The target is the core-binding (CB) domain of the tyrosine recombinase XerA from Pyrococcus furiosus.

Target sequence: TLRSEVLEEFATYLELEGKSKNTIRMYTYFLSKFLEEGYSPTARDALRFLAKLRAKGYSIRSINLVVQALKAYFKFEG

Starting nanobody, numbered sequentially along the chain: QLQLVESGGGLVQAGGSMRLSCAASGSIRRYLIGWHRQAPGKQRELVAAIHRHITKYDDSVKGRFTISRDNTKNTVYLQMNSLKVEDTAVYYCARHVYIGGQLTKYWGQGTQVTVSS

Modelled complex:
């Protein structure tokens, strides 16, 4: 429930920032995965997550989208 | 259900200042709270919002209005400086929440702000 509350709060923030429904869906999906791994909003943990995704075969385009999602999350967390 | 009650409105001359309060019946620490206003004959519009450390302002009020909160008093404030006649409106506070893929707002009753020249 605490994790789902963070995801709802982040989605609310993204909506306020004017993001599209599709962008909100994508960003919250990747944030959900990031938090499932137990990562914190730090550059080190972001790089670890991105490395895992590359190892799983995610495209460069997808990796760039995840970077944008995490940057938004880091700004949201402060 | 969290209740929101606005106060602090009234009559003020242009160039003056006023502070609005939005008192909540419980903790607001986790919630996004927005101040909205509705001028006569116009749609309700977002003026300022606060969530955690993040604040956001409509361009028409930047530099003049400041949103803040006091978590120990469960209250969100809107400090309004350099008031203009066009700031005249009913001001509402709202809790914004994203439920089931939709943004929902829970409103207070509103407080009138009238700016005279």
């Amino acid at each position: 429930t605490l994790r789902s509350e963070v995801l709802e709060e982040f989605a609310t923030y993204l909506e306020l920032e004017g993001k599209s429904k599709n962008t909100i869906r994508m960003y919250t999906y990747f944030l959900s995965k990031f938090l499932e791994e137990g990562y914190s909003p730090t550059a080190r943990d972001a790089l670890r997550f991105l490395a895992k995704l590359r190892a799983k075969g995610y495209s460069i385009r997808s990796i760039n989208l995840v970077v944008q999602a995490l940057k938004a999350y880091f700004k949201f967390e402060g | 259900q969290l209740q929101l009650v606005e106060s602090g409105g009234g009559l003020v001359q242009a160039g003056g200042s006023m502070r609005l309060s939005c008192a909540a019946s419980g903790s607001i620490r986790r919630y996004l709270i927005g101040w909205h206003r509705q001028a006569p004959g116009k749609q309700r519009e977002l003026v300022a919002a606060i969530h955690r450390h993040i604040t956001k302002y409509d361009d028409s009020v930047k530099g003049r209005f400041t949103i803040s909160r006091d978590n120990t008093k469960n209250t969100v404030y809107l400090q309004m400086n350099s008031l203009k006649v066009e700031d005249t409106a009913v001001y509402y506070c709202a809790r914004h929440v994203y439920i089931g893929g939709q943004l929902t707002k829970y409103w207070g009753q509103g407080t009138q702000v009238t700016v005279s020249s």

All structures and changes in binding described here are computed predictions, not laboratory measurements.

The first variant carries R30N in CDR1, replacing an arginine that forms salt bridges with target E5 and E9. With this mutation in place, the nanobody is predicted to bind worse. It cannot be placed on the target with confidence, so a reliance of the starting design on these charge pairs is only an inference. The mutation is not kept.

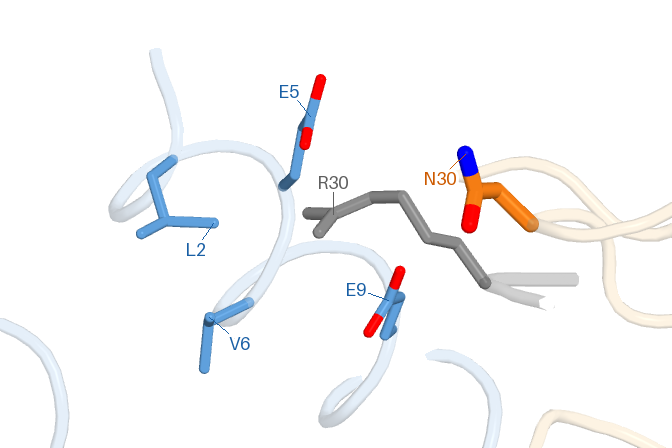
R30N beside target L2, E5, V6 and E9, with the old side chain in gray, the new one in orange and target residues in blue. The close-ups each come from a single predicted structure, whose polar contacts are dashed; some don't hold up in repeat predictions, and the text doesn't count them.

R30E reverses the charge facing target E5 and E9, and is paired with V97T in CDR3, where the valine grazes target T12. Predicted binding drops, and the starting design stands. No reliable pose emerges. Repulsion between glutamates is plausible, but the effects of the two mutations cannot be separated.

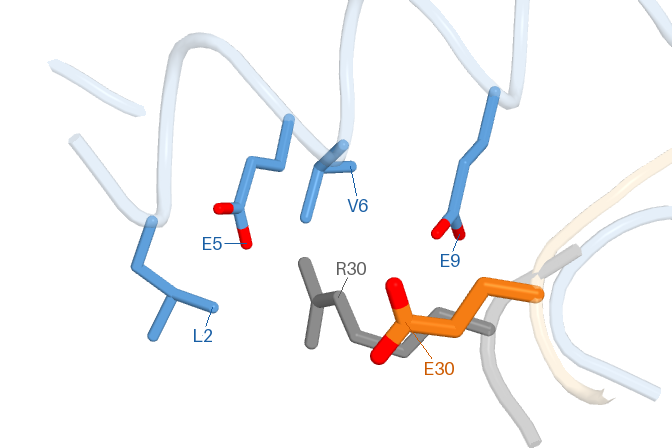
R30E with target L2, E5, V6 and E9.

The next variant combines R52F and L103I. In CDR2, R52 forms salt bridges with target E9 and E77 and rests against F76, while L103 in CDR3 lies against target E15. Binding is expected to diminish, so neither mutation is retained. The new contacts are uncertain. Phenylalanine cannot pair with the glutamates, although the altered branching at position 103 may also matter.

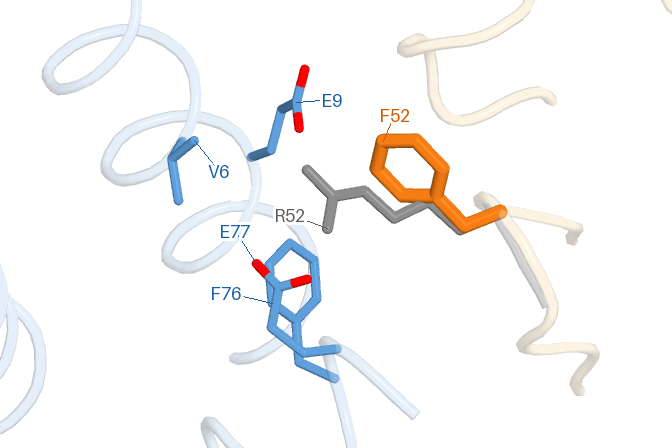
R52F, overlaid on the earlier design's pose, with target V6, E9, F76 and E77.

K56S shortens a CDR2 lysine that lies along target L16 and E17 and forms a salt bridge with the latter. Relative to the running best, still the starting design, computed binding deteriorates. The complex is not confidently modelled, but serine presumably lacks the reach and charge to stand in for lysine.

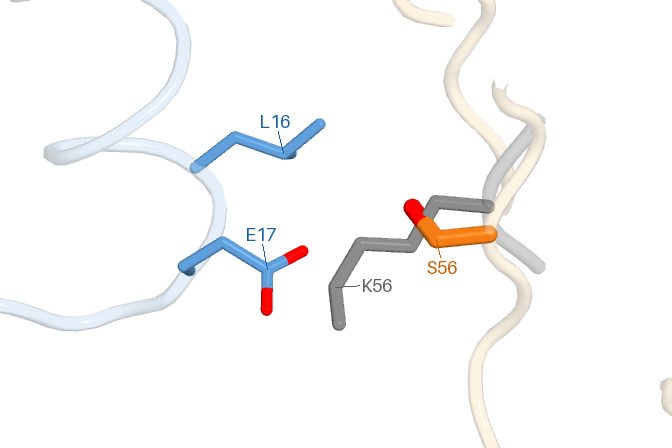
K56S with target L16 and E17.

I99T alters a CDR3 residue with no consistent target contact. This variant is predicted to bind far better and becomes the running best. T99 itself only brushes target E8, but elsewhere binder R95 gains a salt bridge to that glutamate, V97 packs against it, and R30 packs against target E9. The benefit may therefore be indirect, with a smaller, more polar residue letting the loop settle against the target helix.

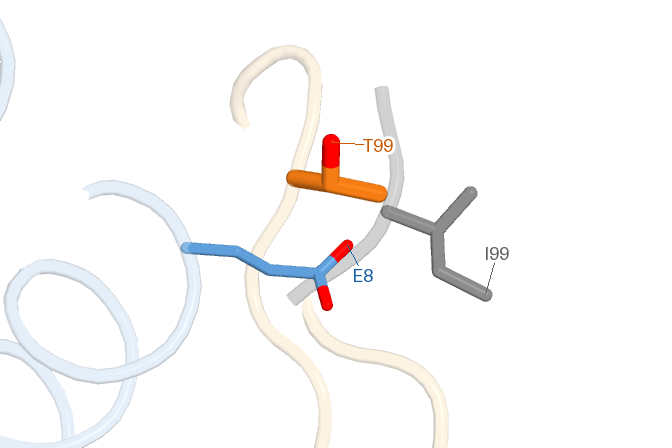
I99T with target E8.

On this background, V97S replaces the valine now touching target E8, and K105Y changes a CDR3 residue that makes no lasting contact. With both in place, the nanobody is expected to bind better, and the pair is carried forward. S97 hydrogen-bonds to target E8 and T99 now packs against it, while Y105 has no steady partner. More polar surroundings may suit the glutamate, though neither mutation can be credited alone.

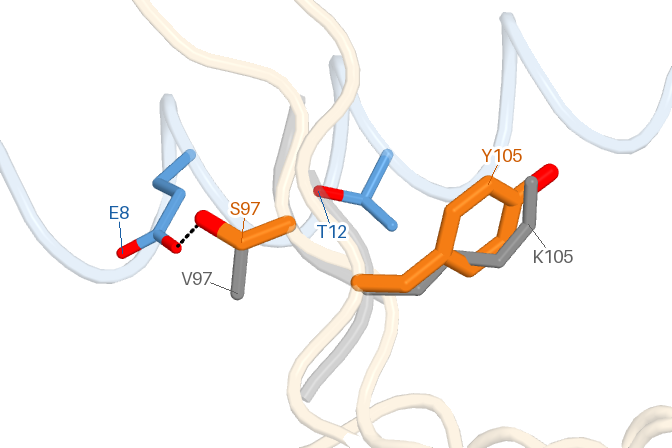
V97S and K105Y with target E8 and T12.

R95Q removes the charge of the CDR3 arginine paired with target E8. Predicted binding stays about level, and the running best keeps R95. The glutamine makes no persistent contact, and the salt bridge from binder R30 to target E9 is also lost. Neither charge pair appears essential in this background.

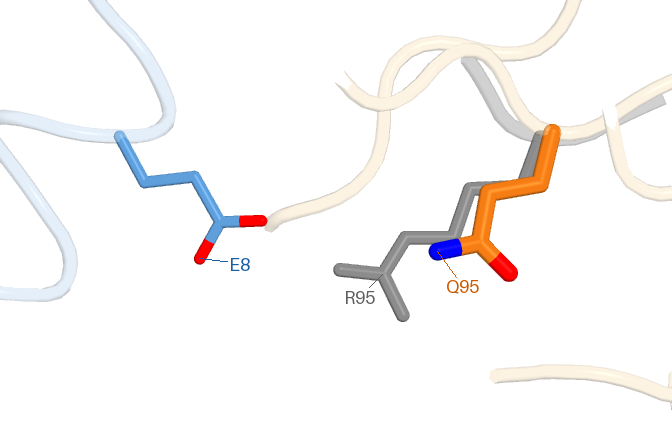
R95Q with target E8.

H51R changes a CDR2 histidine that sits against target E9 and F76. Modelled binding is greatly diminished, and the mutation is set aside. There is no dependable pose to inspect. Despite the acidic residues nearby, the site may be unable to accommodate a long, charged side chain.

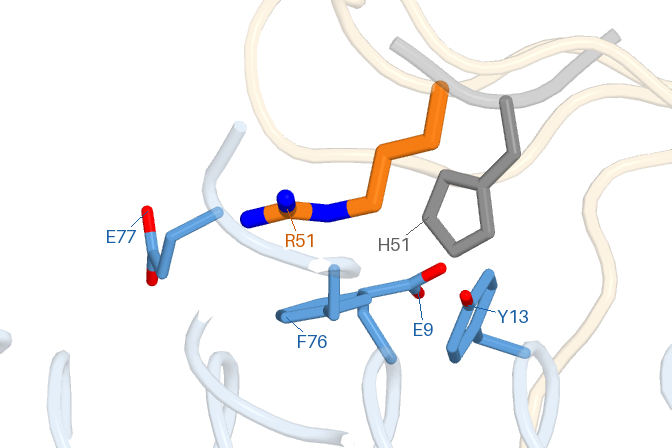
H51R with target E9, Y13, F76 and E77.

H51I exchanges the same histidine, next to target E9 and F76, for a branched aliphatic residue. Relative to the running best, predicted binding improves, and the mutation is adopted. I51 keeps both contacts and adds target Y13, suggesting that a compact hydrophobic side chain suits the surface formed by the two aromatic rings.

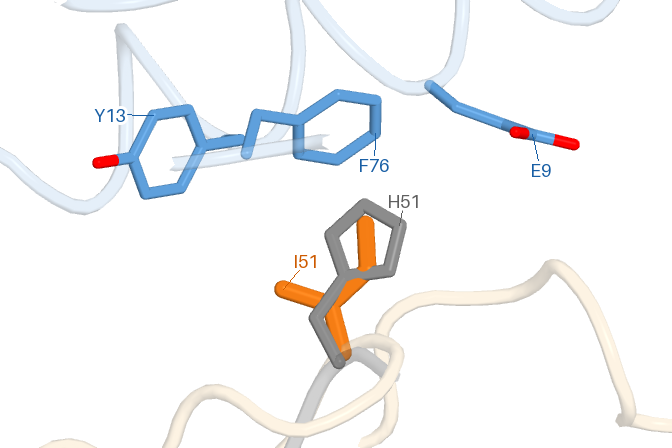
H51I with target E9, Y13 and F76.

R30N is now made in the current running best, where the arginine both packs against target E9 and forms a salt bridge with it. The variant is predicted to bind about equally well, and R30 stays. Asparagine preserves the packing without the charge pair. The same mutation was costly in the starting design, so the intervening changes may have made the interface less dependent on this arginine.

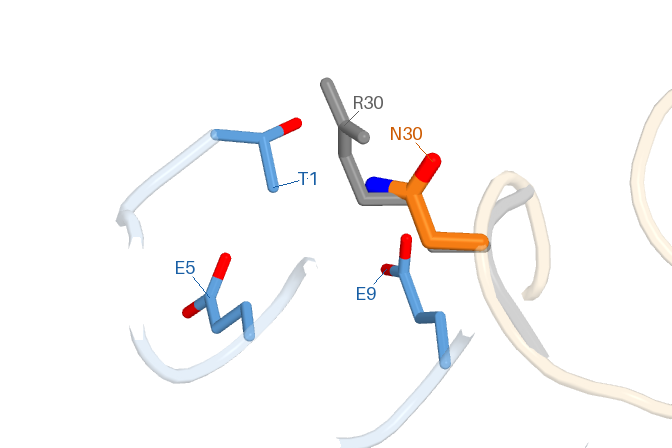
R30N with target T1, E5 and E9.

I51M and G101Y are introduced together. I51 contacts target E9, Y13 and F76, and G101 in CDR3 makes a backbone hydrogen bond to target K21. With these mutations, the nanobody is expected to bind worse, and both are discarded. M51 retains the partners of isoleucine, whereas Y101 loses the hydrogen bond and leans on target R25. The loop may need the flexibility of glycine, but a poorer fit of methionine cannot be excluded.

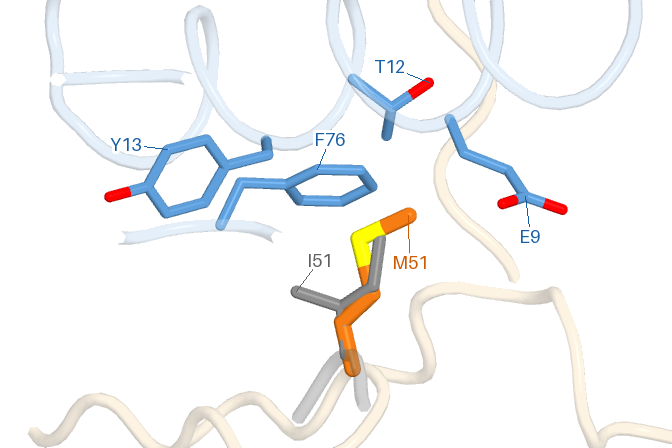
I51M with target E9, T12, Y13 and F76.

L32F enlarges a CDR1 leucine lying against target T12 and L16. Computed binding drops sharply, and leucine is retained. Phenylalanine touches the same residues, so the contacts do not explain the loss. One possibility is that a rigid ring fits this helical surface poorly.

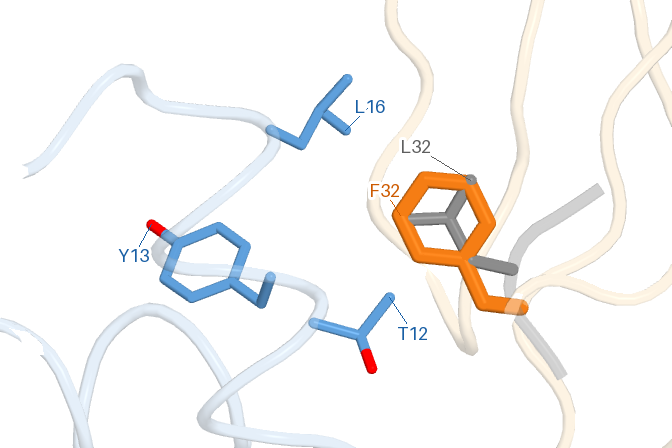
L32F with target T12, Y13 and L16.

Y98V replaces a CDR3 tyrosine that spans target A11, T12, E15 and I24 and makes a backbone hydrogen bond to T12. Binding is expected to weaken, leaving the running best unchanged. Valine loses both target I24 and the hydrogen bond, and binder T99 no longer packs against target E8. A new hydrogen bond from binder Q102 to target K21 apparently does not make up for the reduced coverage.

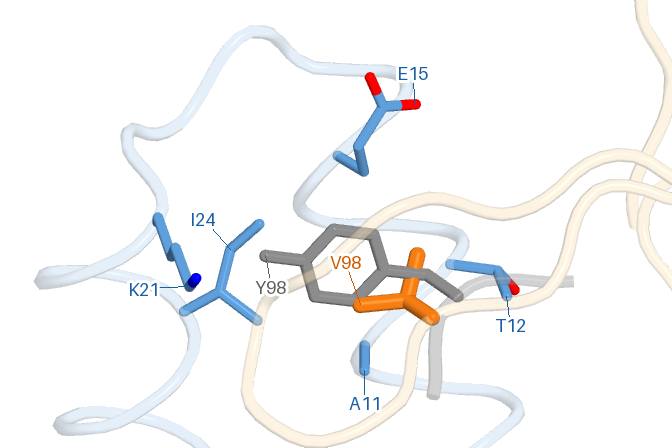
Y98V with target A11, T12, E15, K21 and I24.

I51F puts an aromatic ring where isoleucine meets target E9, Y13 and F76. Against the running best, predicted binding deteriorates severely, and I51 remains. No convincing arrangement of the complex is found. Hydrophobicity alone seems insufficient here, and the ring is probably too bulky.

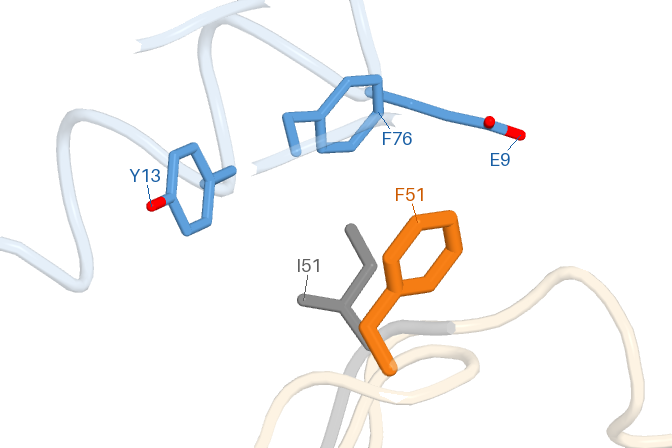
I51F with target E9, Y13 and F76.

S97K substitutes lysine for the serine hydrogen-bonded to target E8. The variant is modelled as binding about equally well and is not taken forward. Lysine rests against the glutamate without forming a salt bridge, which suggests that the hydrogen bond is replaceable and that a nearby opposite charge need not add anything.

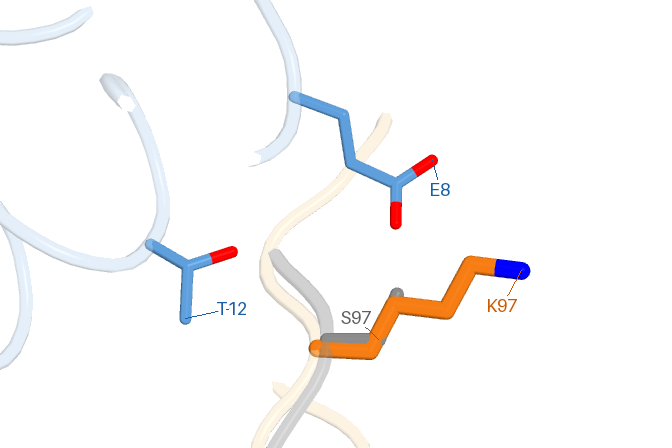
S97K with target E8 and T12.

L32H places a polar ring where leucine contacts target T12 and L16. With it, the nanobody is predicted to bind far worse, and leucine again stays. The pose is too uncertain to interpret. Taken with L32F, the result points to a preference for an aliphatic side chain over a ring, whether polar or not.

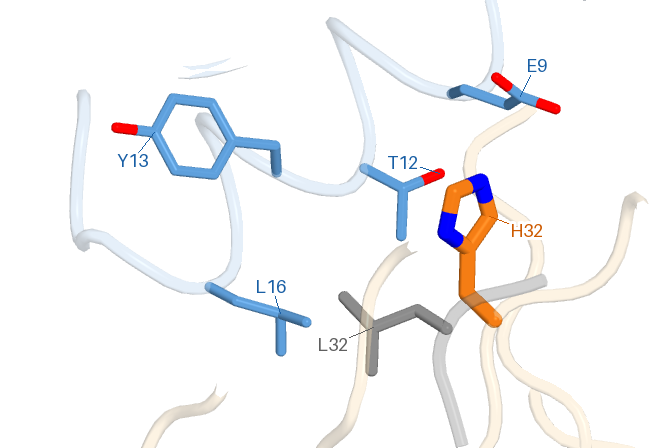
L32H with target E9, T12, Y13 and L16.

A49Y enlarges a CDR2 alanine that abuts target L16. Predicted binding falls steeply, and the mutation is not kept. The tyrosine still touches target L16 and adds a hydrogen bond to E17, while binder H96 gains contact with target L16 and binder K56 loses its packing there. The added bulk probably disturbs a close fit, at a cost that outweighs the new contacts.

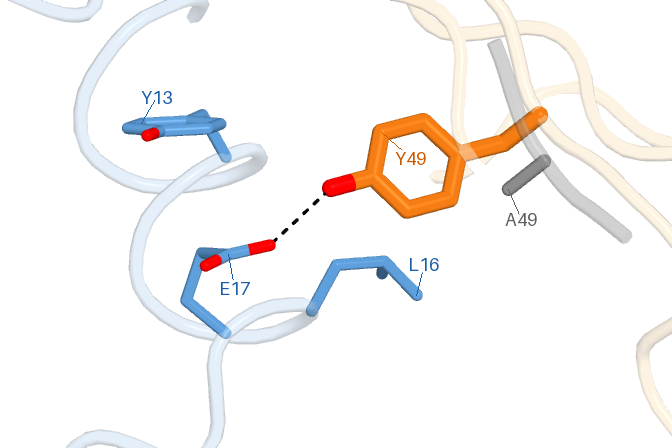
A49Y with target Y13, L16 and E17.

The best design overall carries H51I, V97S, I99T and K105Y. Its interface is confidently modelled, and it is predicted to bind far better than the starting nanobody.

Final sequence: QLQLVESGGGLVQAGGSMRLSCAASGSIRRYLIGWHRQAPGKQRELVAAIIRHITKYDDSVKGRFTISRDNTKNTVYLQMNSLKVEDTAVYYCARHSYTGGQLTYYWGQGTQVTVSS

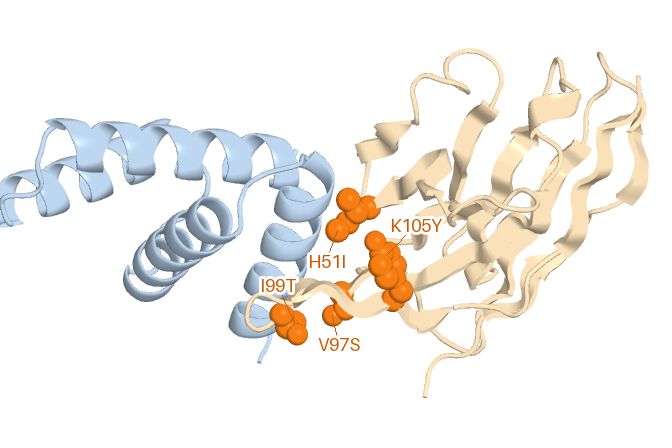
The final complex, with the target in pale blue, the binder in pale orange and the side chains that differ from the start as orange spheres.

The predictions favor a binder that meets this acidic, helical surface with closely fitted nonpolar side chains. Isoleucine at binder position 51 lies with I54 against target Y13 and F76, leucine at 32 covers target T12 and L16, and a small alanine at 49 adjoins target L16. The long side chain of K56 is preferred to serine beside that same leucine, and the tyrosine at 98 is preferred to valine, probably for its reach to target I24. Near target E8, the predictions favor threonine over isoleucine at 99 and accept serine or lysine at 97.

They also support keeping binder R52, paired with target E9 and E77, and binder G101, bonded to target K21, although each is changed only alongside another mutation. The salt bridges of binder R30 and R95 appear dispensable in the improved designs. The changes most clearly disfavored are rings at position 32, arginine or phenylalanine at 51, and a residue as bulky as tyrosine at 49.